# An antibody against an acidic face of the glycine cleavage system H protein

How does an antibody take hold of a surface that is so comfortable in water? That was the problem posed by this site on the glycine cleavage system H protein. Its helices and loops were crowded with aspartates and glutamates, with an arginine, a tyrosine and a few leucines among them. Covering a charged group displaces its water, and a binder has to repay that cost.

The target sequence was: MTQVPDNLKYNRTHEWTRLEDDGTLTIGITDHAQSELGDLVFVETPTVGRHYDAEEACAVVESVKAASDIYAPVGGEVIEANSELQDSPELVNTDPYGEGWIMRIRPDDSDDLEQLLDPEDYQDLVADEE

The starting antibody variable domains were: VH: QVQLQESGPGLVKPSETLSLTCTVSGFFLSVDEAHWVRQAPGKGLEWLGVIDGDGNTNYNTPFTSRLTISVDTSKNQFSLKLSSVTAADTAVYYCARDKGFYLDHWGQGTLVTVSS VL: EIVLTQSPDFQSVTPKEKVTITCRASQSVDKRLHWYQQKPDQSPKLLIKNATSLLSGIPSRFSGSGSGTDFTLTINSLEAEDAATYYCQQGYEQPWTFGQGTKLEIK

Modelled complex:
Amino acid sequence: MTQVPDNLKYNRTHEWTRLEDDGTLTIGITDHAQSELGDLVFVETPTVGRHYDAEEACAVVESVKAASDIYAPVGGEVIEANSELQDSPELVNTDPYGEGWIMRIRPDDSDDLEQLLDPEDYQDLVADEE
Amino acid sequence: QVQLQESGPGLVKPSETLSLTCTVSGFFLSVDEAHWVRQAPGKGLEWLGVIDGDGNTNYNTPFTSRLTISVDTSKNQFSLKLSSVTAADTAVYYCARDKGFYLDHWGQGTLVTVSS
Amino acid sequence: EIVLTQSPDFQSVTPKEKVTITCRASQSVDKRLHWYQQKPDQSPKLLIKNATSLLSGIPSRFSGSGSGTDFTLTINSLEAEDAATYYCQQGYEQPWTFGQGTKLEIK
């Protein structure tokens, strides 16, 4: 049973986005995405300080089964990357919405979050793929 | 800033092929899906088809034999070709972005007239 | 294919009145029913997604309701600028379909 927390926004490419109190965003991959990939062996986090456009590939996750690009949900500058994932990529599998976070960004325009999928929309998208 | 813009000839002769290009910015066609919709003068909206970043298409049933939608993700462009046109194909043609089961951004549309 | 039938086809309305437009689907589309406004010589503009969710920048006098097969768009106090044609669209299954449209004019 895949989890889709009701306090996040989502992208078609299976990233979740949490708006933090200071206006920055925390981003990772969904429970659905980690389950489809299987156990991760490698995570390449984005370059801190670099600006990415919306939907630009900015990170890579790799399991024994597959590798997948991670896309920036909105345009912005990466302000932090999860350094724990170098030694513990399995955190993405075991705690995708918590310690398995991948990056934090400062968005170009906070209104861009309104273009992302609500939890109900994302649940429908996943159900259609099954 | 998400933008879509249609371009192509405004006049096409009957029996020829209508060909349009949509150039997009502010998003990537390798990630999001893109649609063509048309509207005959004074009439409603008609969905023509969709293409994804891998080039997979789905066309509205009446158009399956005449319609080709293509994508060039390196140029952020996608196209429409409609063969064997008649006066019934005269319409404003729109391209639009699909981010989740609805069309959130539309081009301004381009009128294509089919006339001899 | 899913047929969407709007009602009415045309309505002439007085400013500040409440306007109700309905959309009936030939089968359930759950909440994947969306509303667009099209002013003369303009492209359609998405007003409401997923039956009830108002997009940013759309005046709060617009609202949507319904699920399954019966949907309603409401304008609670019509403004002159709301004169337009309104379309519902289902995103439940391809081919995506639109209602035939409802044209609102100002008296």

All structures here were predicted, and the changes in binding were computed from them, not measured. H: and L: mark the antibody's heavy and light chains, each numbered sequentially, and residues without a prefix belong to the target. Each candidate was made from the running best, initially the starting design.

## The light-chain side of the interface

We begin with L:Ser53Asp, in the binding loop CDR-L2, where the serine only grazed Asp118. Predicted affinity was far lower, and the candidate could not be placed reliably on the target. Repulsion between the added carboxylate and this acidic patch was a plausible cause.

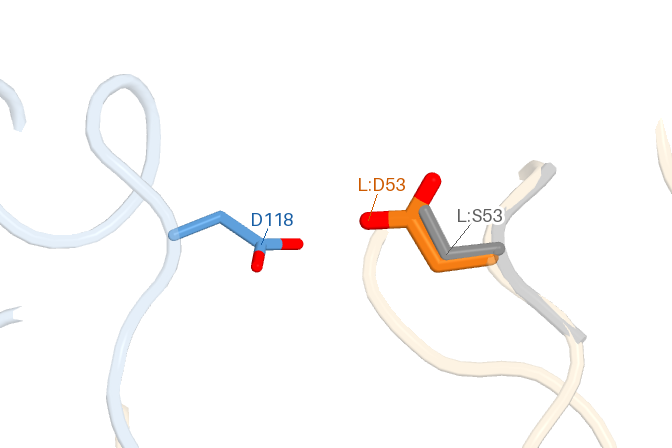
L:Ser53Asp is overlaid on the earlier design's pose near Asp118, with the old side chain gray, the new one orange and the target blue. Dashes in these pictures mark polar contacts in a single prediction; the discussion ignores those that don't recur across predictions.

L:Trp96Ser replaced a CDR-L3 tryptophan that had no consistent contact with the target. By the score, this candidate was far inferior. No dependable pose emerged, and the contacts offered no explanation. A tryptophan here often packs between the antibody's chains, so it may have supported the binding loops.

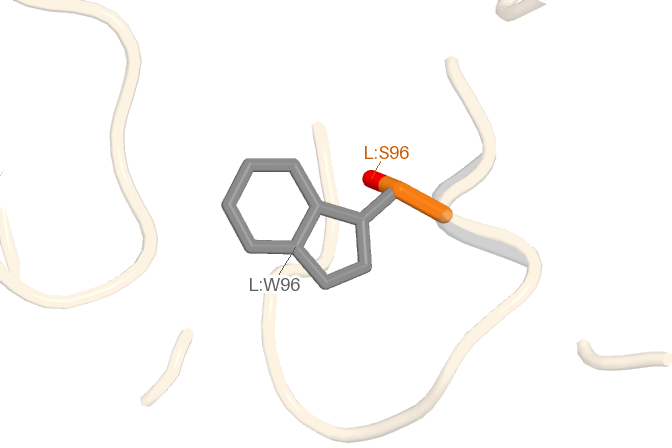
L:Trp96Ser is overlaid on the earlier pose, with no target residue near enough to draw.

In CDR-L1, L:Arg32Phe exchanged an arginine that lay against Asp124 and formed a salt bridge with it. The result was a much lower predicted affinity, with the binding geometry left uncertain. Phenylalanine offered bulk, but probably could not stand in for a charged hydrogen-bond donor beside a carboxylate.

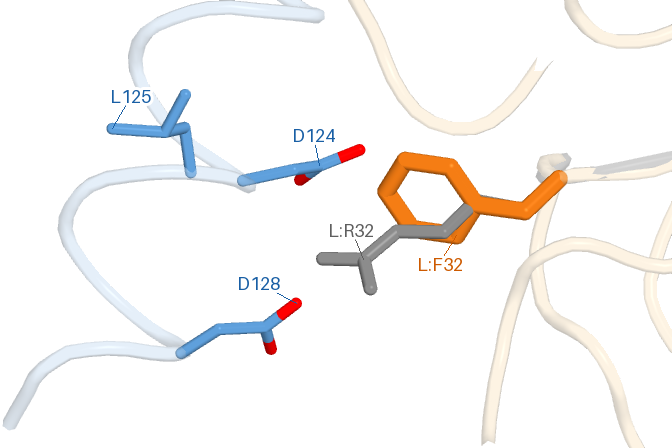
L:Arg32Phe is overlaid on the earlier pose beside Asp124, Leu125 and Asp128.

Back in CDR-L2, L:Ser56Asn altered a serine that hydrogen-bonded to Glu114. Predicted affinity was about the same, and the mutation was not kept. The asparagine rested against Asp111 and Glu114 and bonded to Asp111 instead, apparently an even trade.

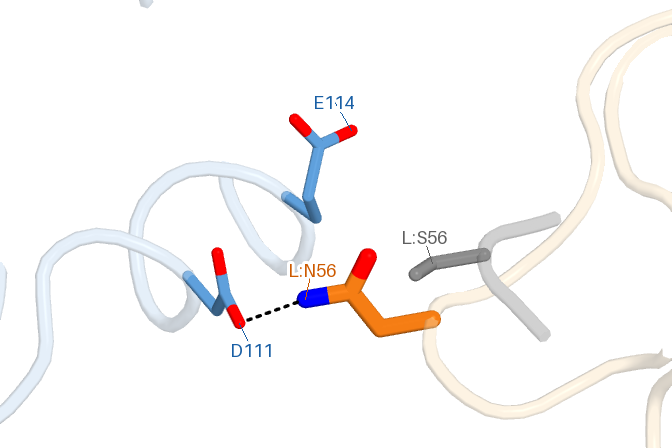
L:Ser56Asn is shown with Asp111 and Glu114.

The next candidate combined L:Lys49Ala with L:Ser56Asp. The lysine, a framework residue, formed salt bridges to Asp118 and Asp121, while the serine had its bond to Glu114. The pair proved far inferior by the score and yielded no trustworthy pose. Removing a positive charge and adding a negative one could each have hurt on this acidic surface, and their effects could not be separated.

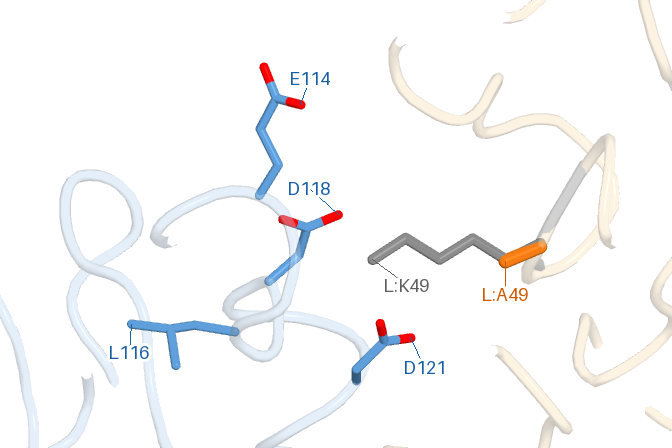
L:Lys49Ala is overlaid on the earlier pose with Glu114, Leu116, Asp118 and Asp121.

L:Arg32Ser put a small polar residue in place of the arginine paired with Asp124. Predicted affinity came out far lower, without a well-defined complex. Since neither a ring nor a hydroxyl could substitute, the arginine's charge and reach were probably what mattered. The starting design remained the running best.

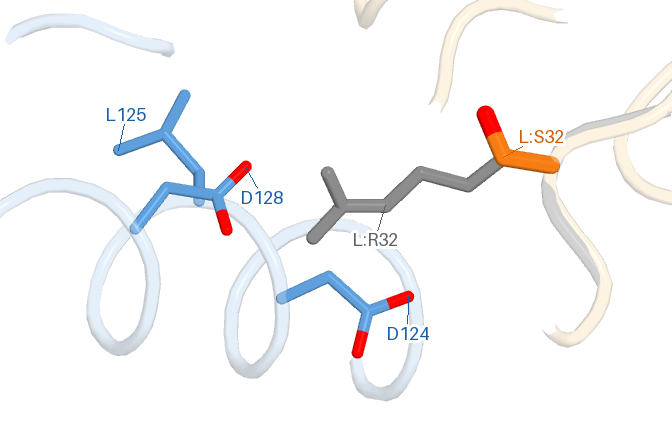
L:Arg32Ser is overlaid on the earlier pose beside Asp124, Leu125 and Asp128.

## CDR-H1 and CDR-L2

On the heavy chain, H:Asp32Asn changed a CDR-H1 aspartate that sat close to Glu55, another negative charge. Predicted affinity was far higher, and this candidate became the running best. The asparagine hydrogen-bonded to Glu55, so an amide of nearly the same shape had likely turned repulsion into attraction.

Other contacts shifted too. H:Val31 settled against Thr13, and H:Lys99 gained backbone hydrogen bonds with Arg12 and Glu114 while giving up its salt bridge to Glu55. H:Phe28 lost touch with Glu56.

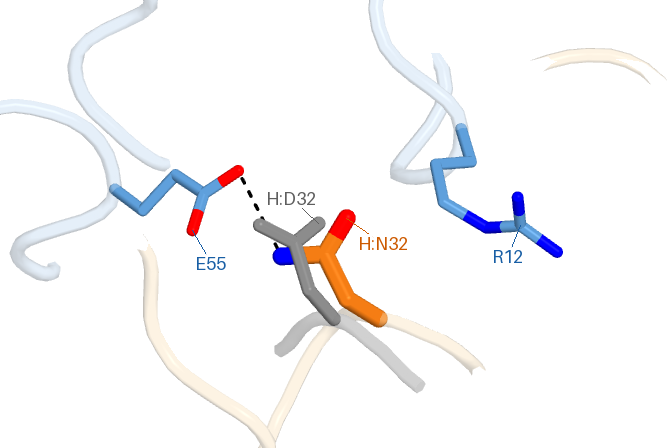
H:Asp32Asn is shown with Arg12 and Glu55.

Then came H:Phe28Lys together with L:Asn50His. In CDR-H1, the phenylalanine lay against Glu55 and made a backbone hydrogen bond to it. In CDR-L2, the asparagine touched Glu120 and bonded to Asp121. This candidate was superior by the score, and both mutations were carried forward.

The lysine kept the same contacts with Glu55, while the histidine packed against Glu120 and Asp121 and hydrogen-bonded to Asp121 and Asp124. A positive charge near Glu55 may have helped, as may the histidine's wider contact with the helix, but neither mutation was tested alone.

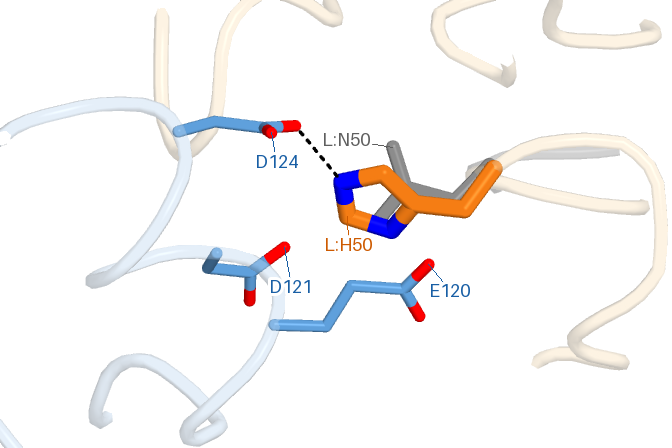
L:Asn50His is shown with Glu120, Asp121 and Asp124.

## CDR-H3 and the neighbouring light chain

H:Asp98Tyr replaced a CDR-H3 aspartate that formed a salt bridge with Arg12. Against the running best, predicted affinity was far lower. The tyrosine leaned on Arg12, and L:Arg32 picked up contact with Asp128, but this packing seemed a poor substitute for the charge pair.

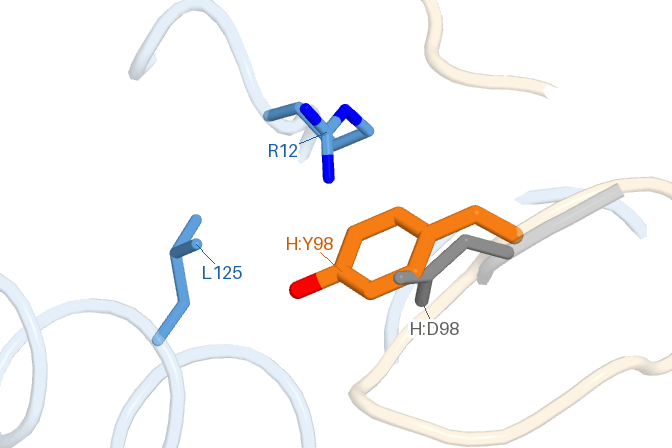
H:Asp98Tyr is shown with Arg12 and Leu125.

Further along that loop, H:Tyr102Asn changed a tyrosine that both rested on Asp121 and hydrogen-bonded to it. The score rated this candidate far inferior. Asparagine made no lasting contact with the target, presumably because it was too short to span the gap.

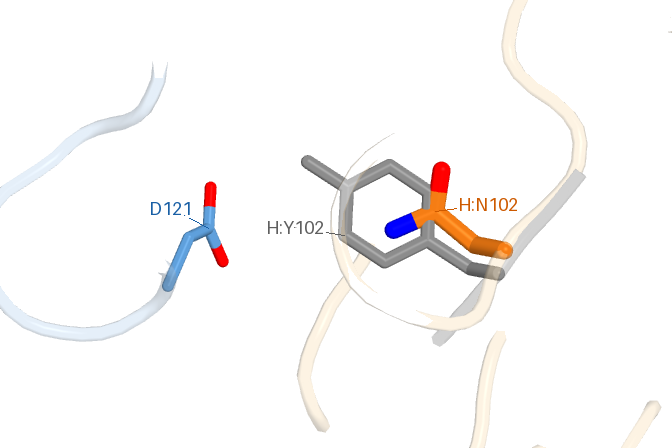
H:Tyr102Asn is shown with Asp121.

L:Lys49His revisited the framework lysine that bridged Asp118 and Asp121. Predicted affinity was lower. Histidine touched Asp118 and hydrogen-bonded to it, but the salt bridges were gone. H:Val31 also lost contact with Tyr71, and H:Lys99 its bond to the Gln115 backbone. Being shorter and mostly neutral, histidine probably did only part of the lysine's job.

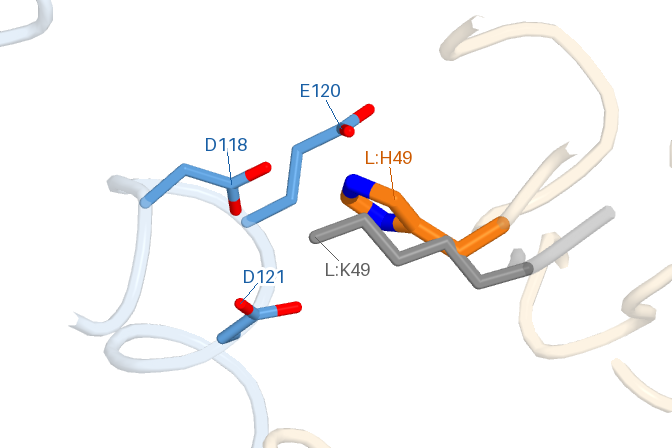
L:Lys49His is shown with Asp118, Glu120 and Asp121.

H:Gly100Ala added a methyl group in CDR-H3, where the glycine had only brushed Asp121. Predicted affinity was higher, making this the running best. The alanine nestled against Asp121 and Leu125, likely filling a small gap and perhaps stiffening the loop. Nearby, L:Arg32 gained contact with Asp128, while L:His50 shifted its packing from Asp121 to Asp124 and lost its hydrogen bond to the latter.

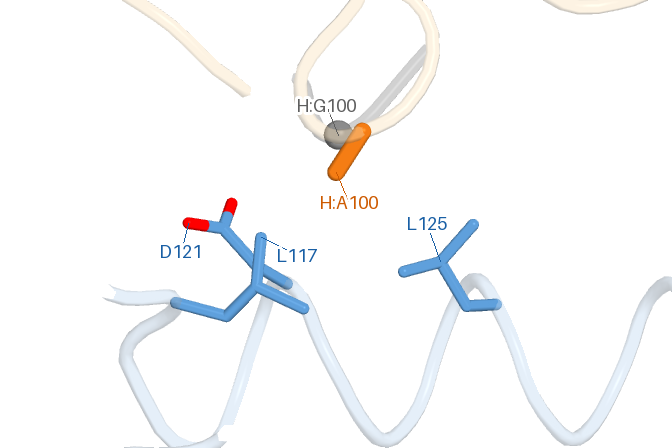
H:Gly100Ala is shown with Leu117, Asp121 and Leu125.

In CDR-L3, L:Glu93Ser replaced a glutamate with no persistent target contact. The candidate was roughly level by the score and was not retained. Serine did not engage the target either, suggesting that this charge lay too far away to matter much.

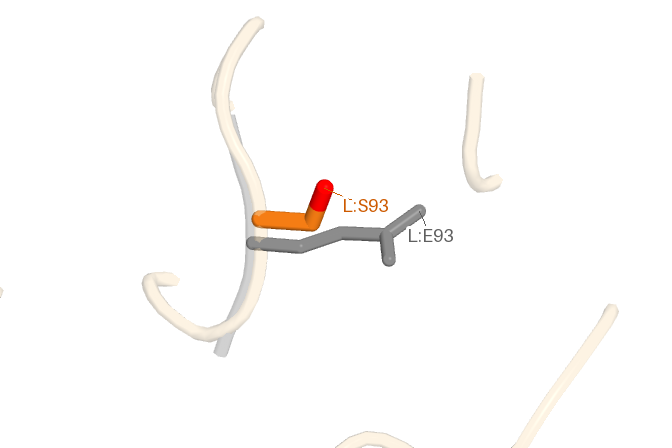
L:Glu93Ser is shown with no target residue near enough to draw.

H:Lys99Pro and H:Tyr102Trp arrived together in CDR-H3. The lysine made a backbone hydrogen bond to Arg12, lay against Leu117, and bonded to the backbones of Glu114, Gln115 and Leu116. The tyrosine had its packing and hydrogen bond with Asp121. For this pair, predicted affinity was much lower.

Proline kept only the bond to Arg12, and tryptophan touched Asp121 without bonding to it. Also lost were the packing of H:Ala100 on Asp121 and the hydrogen bonds from L:His50 to Asp121 and from L:Ser53 to Glu120. The thinner polar network probably explained the result, though either mutation could have been responsible.

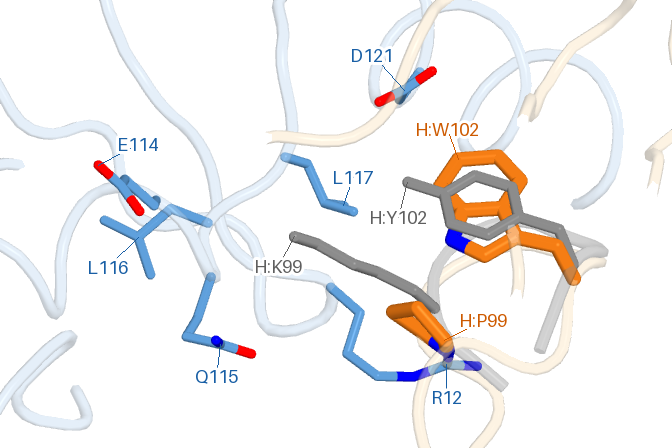
H:Lys99Pro and H:Tyr102Trp are shown with Arg12, Glu114, Gln115, Leu116, Leu117 and Asp121.

## The heavy chain near Glu55 and Gln115

H:Asn32Ser shortened the CDR-H1 residue that hydrogen-bonded to Glu55. It was inferior by the score. Serine scarcely reached the glutamate, which suggested that a neutral side chain here also needed the length to make the bond.

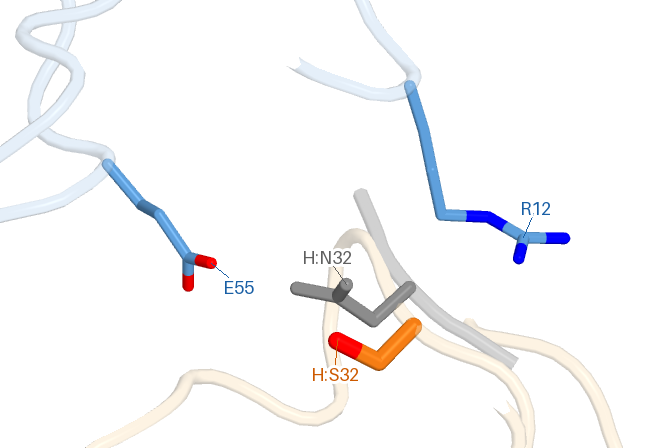
H:Asn32Ser is shown with Arg12 and Glu55.

At the base of CDR-H3, H:His105Asp changed a histidine in glancing contact with Gln115. Predicted affinity was essentially unchanged, and the running best stood. The aspartate found no stable partner on the target, so the added charge was probably tolerated because it was peripheral.

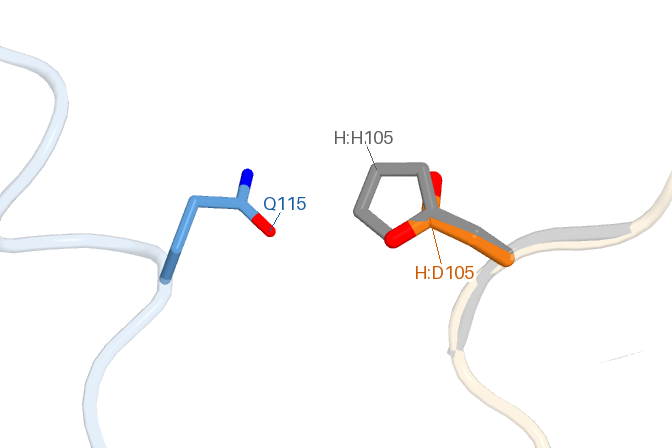
H:His105Asp is shown with Gln115.

H:Lys28Tyr was paired with H:Asn32Lys in CDR-H1. Both old residues engaged Glu55, the lysine through packing and a backbone hydrogen bond, the asparagine through a hydrogen bond of its own. By the score, the combination was far inferior.

H:Tyr28 lay against Ala54 and Glu55 without the backbone bond, while H:Lys32 formed a salt bridge to Glu55. Fitting the new side chains may have displaced the loop, but neither mutation could be singled out. A new salt bridge, then, was no guarantee of higher predicted affinity.

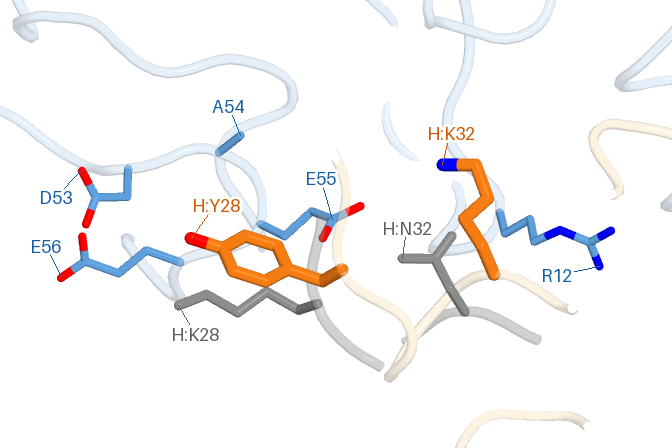
H:Lys28Tyr and H:Asn32Lys are shown with Arg12, Asp53, Ala54, Glu55 and Glu56.

## The interface as a whole

The best design overall carried H:Phe28Lys, H:Asp32Asn, H:Gly100Ala and L:Asn50His. Its predicted affinity was far higher than that of the start, and its interface was modelled with confidence.

Its sequence was: VH: QVQLQESGPGLVKPSETLSLTCTVSGFKLSVNEAHWVRQAPGKGLEWLGVIDGDGNTNYNTPFTSRLTISVDTSKNQFSLKLSSVTAADTAVYYCARDKAFYLDHWGQGTLVTVSS VL: EIVLTQSPDFQSVTPKEKVTITCRASQSVDKRLHWYQQKPDQSPKLLIKHATSLLSGIPSRFSGSGSGTDFTLTINSLEAEDAATYYCQQGYEQPWTFGQGTKLEIK

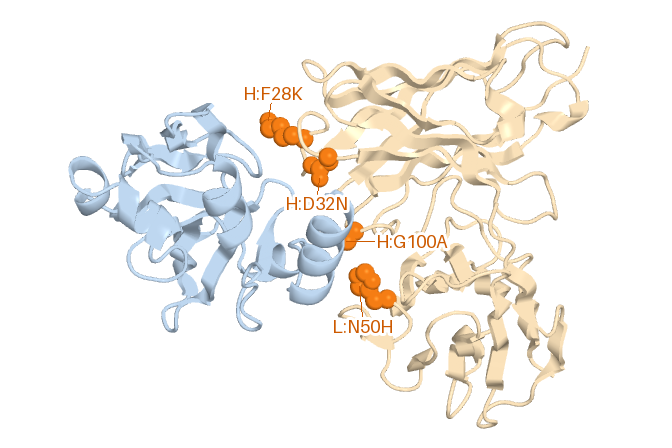
The whole final complex is shown with the target pale blue, the binder pale orange and the side chains that differ from the start as orange spheres.

So what did this target want? Along the acidic stretch from Asp118 to Asp128, the predictions favored long, positive side chains at L:Arg32 and L:Lys49. They favored a small methyl group at H:Ala100, against Leu125, and the reach and hydroxyl of H:Tyr102 at Asp121. H:Phe101, never varied, covered Asp124, Leu125 and Asp128.

At Arg12 the charge preference reversed. H:Glu33 supplied a salt bridge, and H:Asp98 was favored over tyrosine, although its contact in the final model was a backbone hydrogen bond. Next to it, H:Lys99 tied Arg12 to the target backbone from Glu114 to Leu116. At Glu55, the predictions favored the neutral amide of H:Asn32, while H:Lys28 and L:His50 were supported only as a pair.

The changes to avoid, according to the predictions, were placing carboxylates against the target's own, shortening side chains that reached a polar partner, and trading salt bridges for bulk. They also favored keeping the large ring of L:Trp96, even though it had no lasting contact with the target.